# Designing a minibinder against a LysR-family regulator

The target is a DNA-binding transcriptional regulator of the LysR family, from Hyphomicrobiales.

Target sequence: MDRIEALQTFIRVMEAGSFTQAADDLGLGQPAISKRIALLEAEFRCRLFVRTTRKLRPTPEADRVLKYAKDIVALLESAGAPTQSRIGNPSGTLRMTVPTSFGRFFFREIFAEYTRRYPDVRLDVSFTEQFVDLIETGTELAIRIGSLNSSSLVARRVGTIKRLLVAAPALLARHQVPSLPDHLRRMPCVTYSRLSQKNQWTFESETGRYVVDIAPAMTCDDADVMTLAALEGIGVAVLPNWCTVEHIAAGRLVHVLPDFVVPPLPMHIVYPDPQWMSHRARLFRDLIIERADVFALA

Starting binder: GGDDDDEEELRRLLREFRRRMYPIVHGDELRSEELRREFAEEARRLGLPFDEEFLERKRREFRELAEAMFEWFAEAMRDYLAARR

This is the structural model for those sequences.
């Protein structure tokens, strides 16, 4: 039993303003509500409610208990203990930011699946490559690809993003197909502005590490737009593997320099404080971790 | 293993809860002007004089409530961690 259930019941009664409404909210009979409250009163050695007419009223002690009860629930949730959110379906608005290409390619496996499992949660997702201020924007978690800023945010690595060098066949017809990284110096390139060395590409092979300074024909901060630029023949691009798979299979993009590996990028899930993470946010984090192999294989 | 991780987690959670409750039990919050105003309003509603005897009794009662809530949390969390295993 459930001391936790008794506290949650108390919180619901205080919020609803009546035992009857709280009983309806929790799917319980009113005698069950009264029993849980009586147990809590015995544990706290105080009265939480008094009957003045046919109506129950909270005591000053109940107001004081409520003030700290929500902090207690938050601590219990951080430990994974059953709370009102866990006893019932999780609910509320989960605000997050996600890279655009991740959202598009993994929509079914992550966002549709989350919604199927937890239909009472409203997702409010900003699909952007930009790192937003989580606290200022009220964002509960973010998915971030690449090196993280030096910050006080908690980051959990959830995957490694394979990248490929690709180009449209039409571009390769106008320029000699590169067989060595140095050949890229003579080609137009599409660069990603979110990397610290955006005009310098690194490759690894059996013979060693190669660093090439390239001349950008276009610089851009979104992998989906970079994919479009590559498809239109604007330049050679380094893209997440998931952006390239269908286009390579269809012959719209060619894997360039296949013997020279582009270093992968880390992927993290980032949040302000694991102890104060909401139940809905924790469930989303757990789904990402559960599906981590999907990102590595794509 | 798992028992050691559970005990360490329990100690962490008890420290966090104790840290939250400490200002109430022993610190400035128990004697805060906000709480004093709440006790004064309570005295008015009950038709009782708001004197030092009333104030000290309410402070003692609130401290006792905070201690009961800490004991309750420790037991709830211990039971949860044991059942989770």
């Amino acid at each position: 039993m459930d001391r936790i259930e008794a506290l949650q019941t108390f919180i619901r009664v205080m919020e609803a303003g009546s035992f009857t409404q709280a009983a309806d909210d929790l799917g319980l009979g009113q005698p069950a509500i009264s029993k849980r409250i009586a147990l809590l009163e015995a544990e706290f050695r105080c009265r939480l409610f008094v009957r003045t007419t046919r109506k129950l009223r909270p005591t000053p002690e109940a107001d004081r208990v409520l003030k700290y009860a929500k902090d207690i629930v938050a601590l219990l949730e951080s430990a994974g203990a059953p709370t009102q959110s866990r006893i019932g379906n999780p609910s509320g608005t989960l605000r997050m930011t996600v890279p655009t290409s991740f959202g598009r390619f993994f929509f079914r496996e992550i966002f549709a699946e989350y919604t199927r499992r937890y239909p009472d949660v409203r997702l409010d997702v900003s699909f952007t490559e930009q790192f937003v201020d989580l606290i200022e924007t009220g964002t509960e978690l973010a998915i971030r690809i690449g090196s993280l800023n030096s910050s006080s945010l908690v980051a959990r690595r959830v995957g490694t993003i394979k990248r490929l060098l690709v180009a449209a066949p039409a571009l390769l017809a106008r320029h000699q197909v590169p067989s060595l990284p140095d050949h890229l110096r003579r080609m137009p390139c599409v660069t990603y502005s979110r990397l610290s060395q955006k005009n310098q590409w690194t490759f690894e092979s059996e013979t060693g590490r190669y660093v090439v300074d390239i001349a950008p024909a276009m610089t851009c901060d979104d992998a989906d737009v970079m994919t479009l630029a590559a498809l239109e023949g604007i330049g050679v691009a380094v893209l997440p593997n998931w952006c390239t798979v269908e286009h390579i299979a269809a012959g719209r993009l060619v894997h360039v320099l296949p013997d020279f590996v582009v270093p992968p990028l880390p992927m993290h899930i980032v949040y302000p404080d694991p102890q104060w993470m909401s139940h809905r946010a924790r469930l989303f984090r757990d789904l990402i971790i559960e599906r981590a192999d999907v990102f590595a294989l794509a | 293993g798992g028992d050691d991780d559970d005990e360490e987690e329990l100690r962490r959670l008890l420290r966090e809860f104790r840290r939250r409750m400490y200002p109430i039990v022993h610190g400035d919050e128990l004697r805060s002007e906000e709480l004093r105003r709440e006790f004064a309003e309570e005295a008015r509603r009950l038709g009782l004089p708001f004197d030092e005897e009333f104030l000290e009794r309410k402070r003692r009662e609130f401290r006792e409530l905070a201690e009961a809530m800490f004991e309750w949390f420790a037991e709830a969390m211990r039971d949860y961690l044991a059942a989770r295993r």

Nothing here was measured: every structure and every effect on binding is a computed prediction.

## The target's P60 and I72 patches

Trial 1 combines E9→L in the binder's helix 1 with E38→A in helix 2, and relative to the starting design, the pair makes a better predicted binder. Position 9 only grazes the target's A79, before and after. E38 made marginal contact with the target's R64, whereas the small, nonpolar A38 settles against its P60. The binder's E29 also gains a salt bridge to R64. Neither edit can be credited alone, and both are carried into the working design.

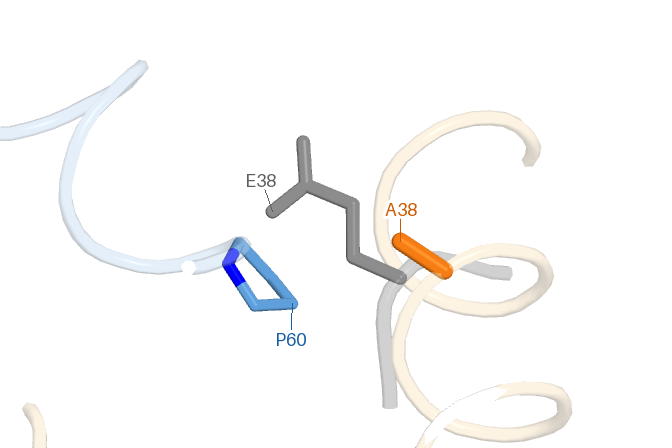
E38→A beside the target's P60, with the old binder laid onto the new pose, the old side chain gray, the new one orange and target residues blue. Each close-up shows one of several predicted models, with close polar atoms joined by dashes; only those that persist from model to model count as bonds in the text.

Trial 2 makes F73→L in helix 3, and the predicted consequence is greatly weakened binding. F73 spans the target's I72, L75 and L76, while leucine reaches only I72. Both side chains are hydrophobic, so this patch probably needs the breadth of the ring. F73 stays.

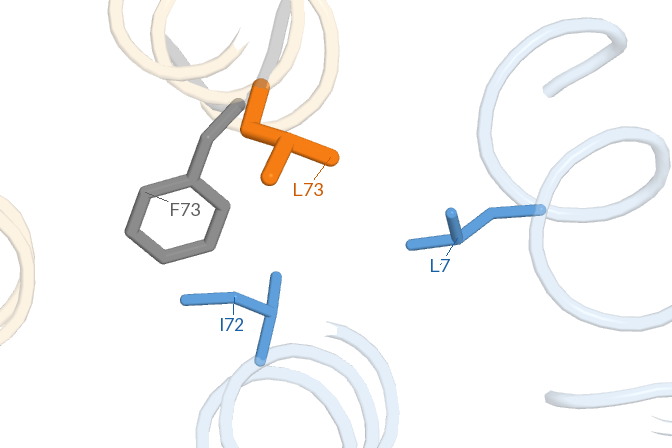
F73→L with the target's L7 and I72, the old binder laid onto the new pose.

In trial 3, the binder with F39→W in helix 2 should bind less avidly than the working design. F39 rests on the target's P60 and E61, but tryptophan keeps only P60, and the binder's nearby L35 loses its own contact with that proline. The larger ring seems to fit this spot less well, and the edit is dropped.

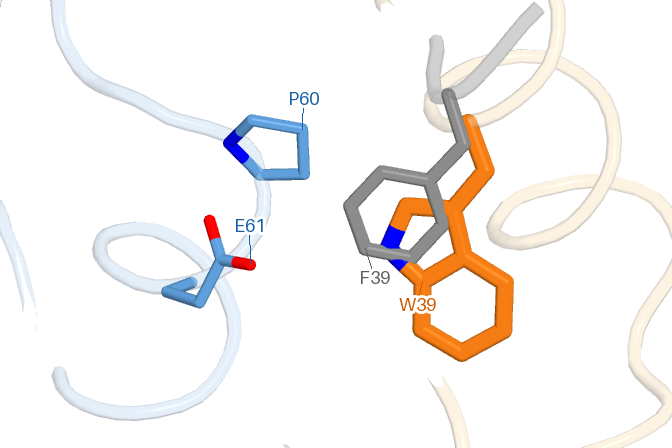
F39→W near the target's P60 and E61.

## Around the target's Y68

With F39→P in helix 2 and M69→R in helix 3, the trial 4 binder likely ranks far below the working design. No reliable placement on the target emerges, so only the old contacts can guide us. Proline removes the ring that lay on the target's P60 and tends to break helices. Arginine puts a charge where M69 nestled among the target's F44, V65 and Y68. Either could be responsible, and neither is kept.

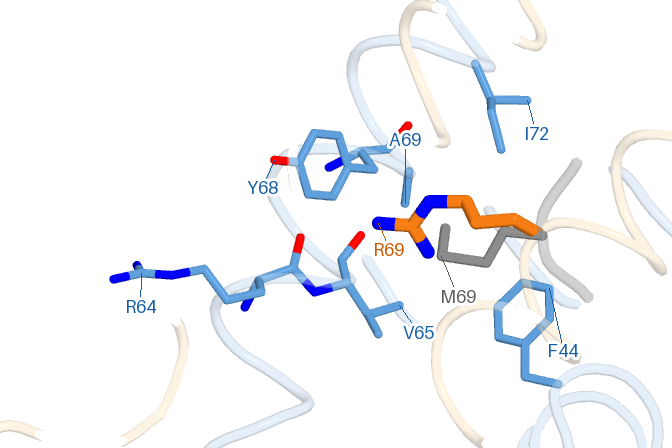
M69→R with the target's F44, V65 and Y68 and their neighbours, the variant laid onto the earlier design's pose.

Introducing M21→K into helix 1 in trial 5 sharply lowers predicted affinity. M21 lies against the target's Y68, and the lysine variant cannot be docked with any certainty. The two side chains are similar in length, which suggests that the trouble is a charge in a place suited to nonpolar packing. M21 is retained.

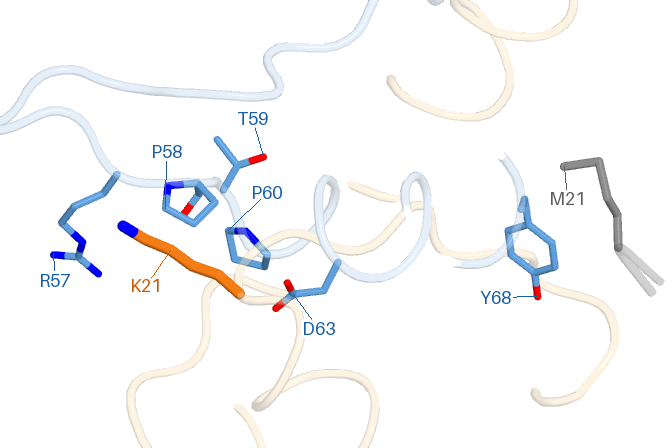
M21→K with the target's Y68, D63 and R57 to P60, the variant laid onto the earlier design's pose.

## The binder's loop and helix 3

In trial 6, the modelled S32→D variant binds more favorably than the working design. S32, in the loop before helix 2, forms a hydrogen bond with the target's R64. Aspartate lies against that arginine and makes a salt bridge with it. Adding charge attraction to an existing polar contact plausibly explains the gain, and D32 joins the working design.

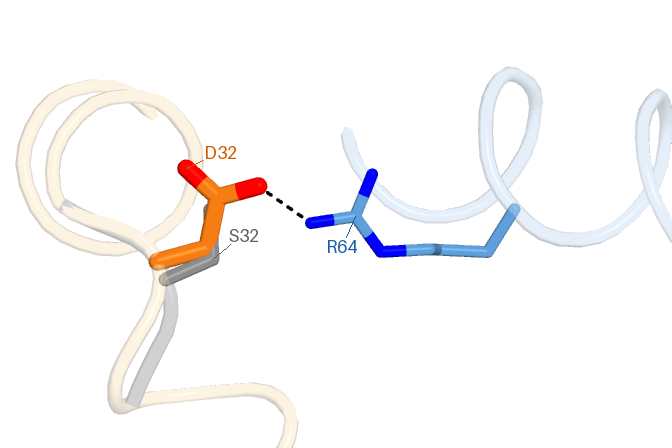
S32→D beside the target's R64.

Trial 7 pairs K58→D with Y80→K, both in helix 3, and together they make a far poorer predicted binder. The variant has no dependable binding position. K58 had formed a salt bridge with the target's E61, which aspartate would tend to repel. Y80 had covered the target's A79 to P82 and hydrogen-bonded to the backbone of A79 and G80, a dual role that lysine is ill suited to. The two effects cannot be separated, and both edits are discarded.

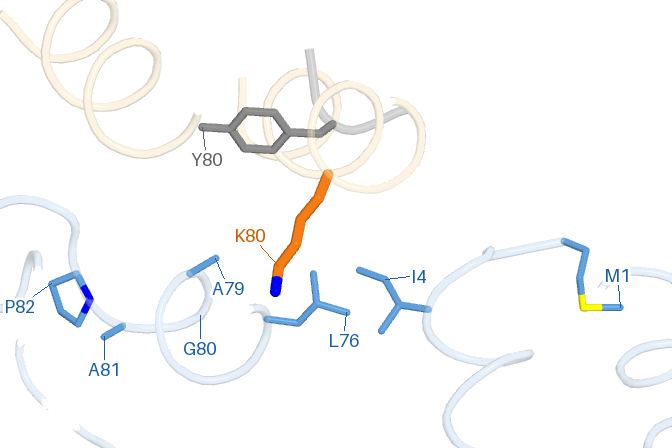
Y80→K near the target's M1, I4, L76 and A79 to P82.

Trial 8 makes D32→S in the loop and M69→L in helix 3, with much weaker binding as the expected result. Serine gives up the salt bridge to the target's R64 and finds no lasting partner. Leucine still touches the target's F44 and V65 but loses Y68, perhaps because it is shorter than methionine. This trial cannot apportion the loss, and the working design is unchanged.

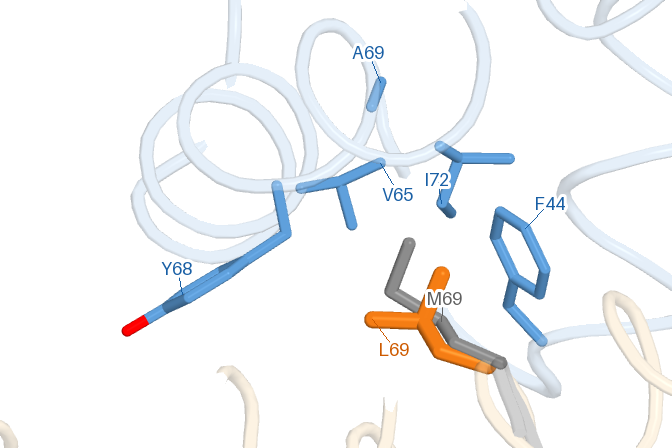
M69→L among the target's F44, V65, Y68, A69 and I72.

## Along the target's helix from P60 to D71

The trial 9 binder, with I24→Y in helix 1 and A38→I in helix 2, should bind far less avidly than the working design. I24 sat against the target's Y68, which tyrosine merely brushes, and I38 loses alanine's contact with the target's P60. The binder shifts, and its R20 and D32 lose their salt bridges. Extra bulk at either position may prevent close seating, so I24 and A38 remain.

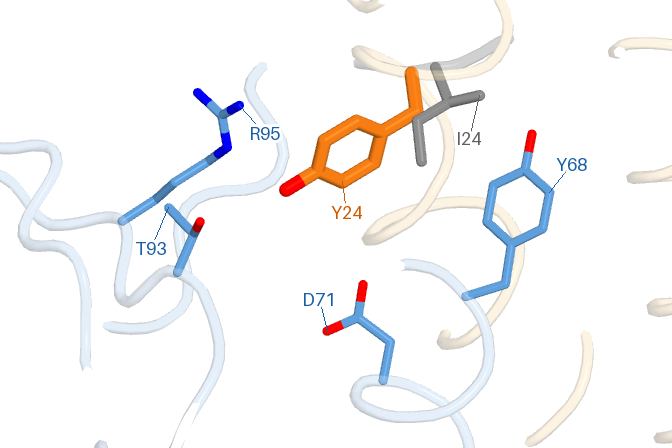
I24→Y with the target's Y68, D71, T93 and R95, the old binder laid onto the new pose.

With E61→H in helix 3, the trial 10 binder likely ranks below the working design. The binder's E61 sits near the target's own E61, and histidine replaces that like-charge pairing with a hydrogen bond. However, the binder's K58 loses its salt bridge to the same target glutamate, and its F39 loses contact there too. The local repair may cost more than it returns, and it is not adopted.

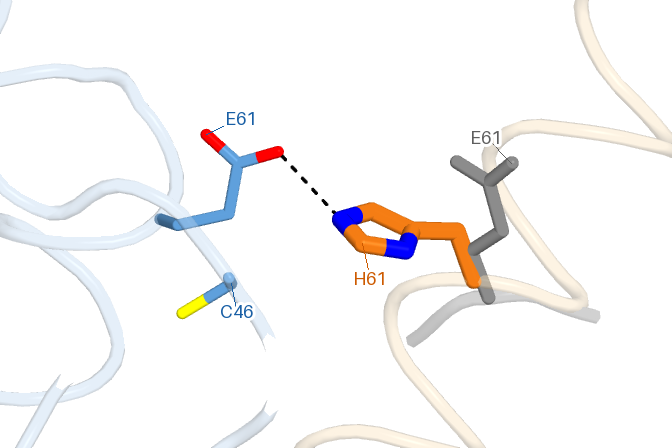
The binder's E61→H with the target's C46 and E61, the old binder laid onto the new pose.

Introducing R20→E in helix 1 and D79→E in helix 3, in trial 11, greatly lowers predicted affinity. R20 formed a salt bridge with the target's D71, whereas E20 faces like charges at the target's D71 and E140, and the binder moves. Position 79 keeps its bridge to the target's R3. The charge reversal is therefore the likelier cause, although it is not tested alone. Both edits are set aside.

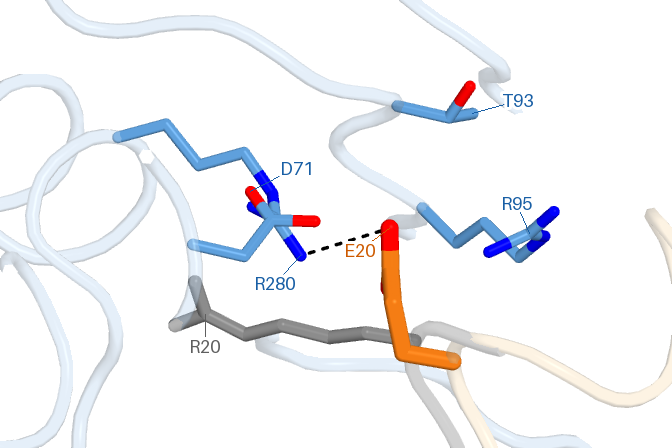
R20→E with the target's D71, T93, R95 and R280, the old binder laid onto the new pose.

In trial 12, the modelled variant with E42→D in helix 2 and F62→D in helix 3 binds far less favorably than the working design. E42 lay near the target's E61, and F62 rested on its E61 and R64. Both aspartates now form salt bridges with R64, but the binder shifts, and its E29 loses its hold on the target's R64 and Y68. New bridges apparently do not make up for the disrupted arrangement, and neither edit is kept.

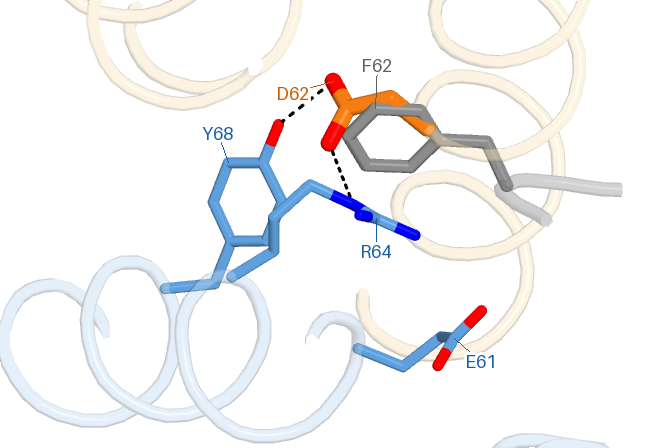
F62→D with the target's E61, R64 and Y68.

## The target's F44 pocket and R64

Relative to the working design, W72→F in helix 3 makes trial 13 a better predicted binder. Phenylalanine keeps tryptophan's contacts with the target's R3, L7, L40, E43 and F44, while giving up I4, I72 and a hydrogen bond to E43. Those losses do not explain a gain. The smaller ring may let the binder seat better, since its A76 now reaches the target's L76 and its E29 bridges to the target's K67. F72 is carried forward.

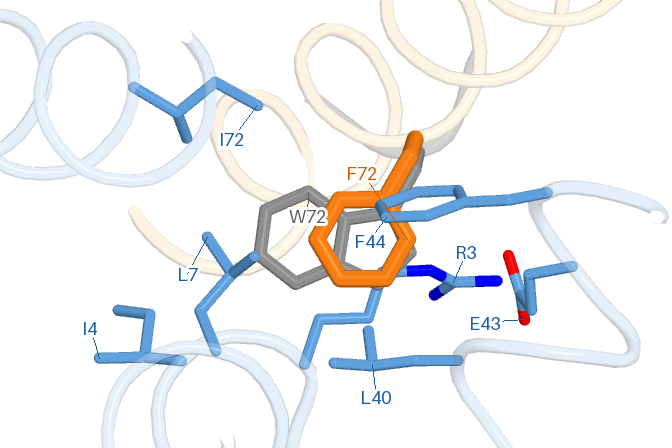
W72→F among the target's R3, I4, L7, L40, E43, F44 and I72.

Trial 14 makes F62→R in helix 3, and the predicted consequence is much weaker binding. F62 rested on the target's E61, while arginine lies against the like-charged R64 of the target. The binder's E29 loses its bridges to the target's R64 and K67. Taken with trial 12, this suggests that a charge of either sign here upsets the E29 contacts. F62 stays.

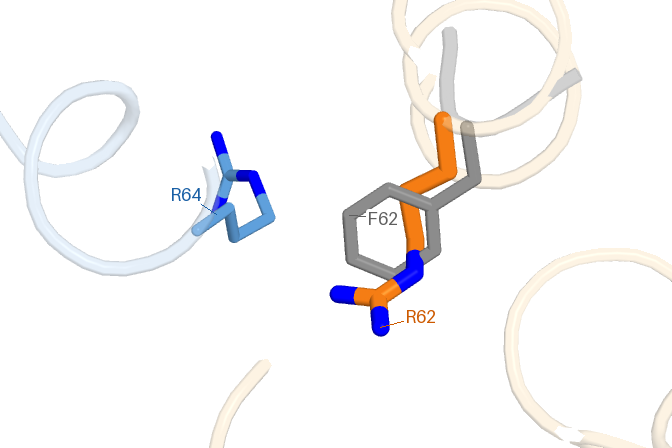
F62→R beside the target's R64, the old binder laid onto the new pose.

In trial 15, the binder with D32→S alone should bind far less avidly than the working design. The loop's salt bridge to the target's R64 dwindles to a glancing contact. This supports the reading of trial 6, and means that the loss in trial 8 need not have come from M69→L. D32 is retained.

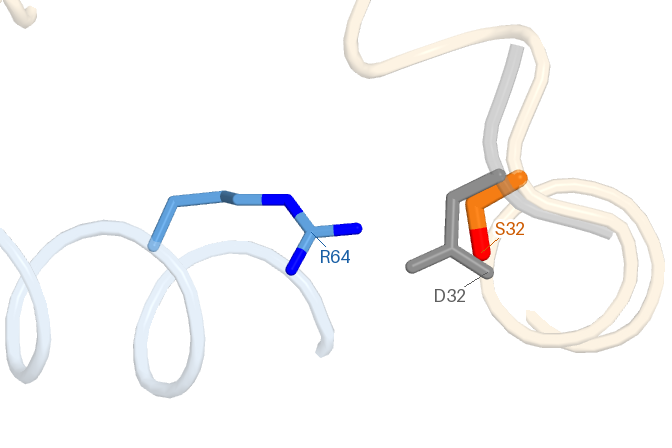
D32→S beside the target's R64, the old binder laid onto the new pose.

## The interface as a whole

The best design overall comes from trial 13 and carries E9→L, S32→D, E38→A and W72→F. It is predicted to bind far better than the starting design, with a confidently modelled interface.

Final binder: GGDDDDEELLRRLLREFRRRMYPIVHGDELRDEELRRAFAEEARRLGLPFDEEFLERKRREFRELAEAMFEFFAEAMRDYLAARR

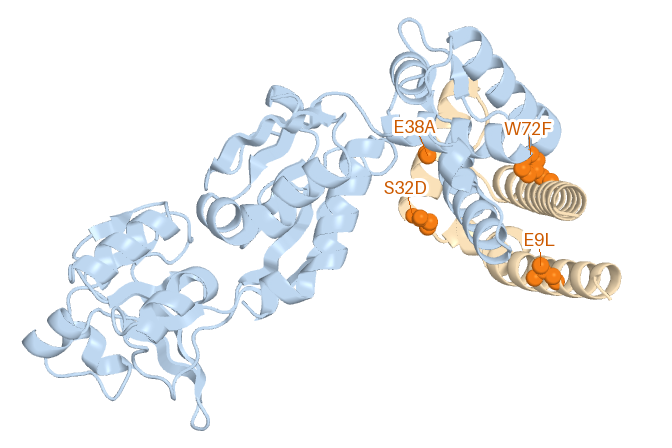
The final complex, with the target pale blue, the binder pale orange and side chains that differ from the start as orange spheres.

The predictions favor a nonpolar core with well-fitted side chains. On the binder's helix 3, phenylalanine is preferred to tryptophan at 72, beside the target's L7, L40 and F44, and to leucine at 73, across its I72, L75 and L76. The binder's F17, M21, I24 and M69 surround the target's Y68. Its F39 and a small A38 cover the target's P60, with the uncharged F62 nearby, and its Y80 lies over the target's A79 to A81. Of these, F17 is never edited, and positions 24, 38, 69 and 80 change only in pairs, so their preferences are less certain.

Around this core, the predictions favor complementary charges. The clearest case is the binder's D32 against the target's R64. The modelled interface also pairs binder E29 with target R64 and K67, binder R20 with target D71, binder K58 with target E61, and binder D79 with target R3.

The predictions argue against charge at binder positions 21 and 62, extra bulk at 39 and, more tentatively, charge reversals at 20 and 58. They also disfavor edits that gain a hydrogen bond or salt bridge while displacing the established contacts around it.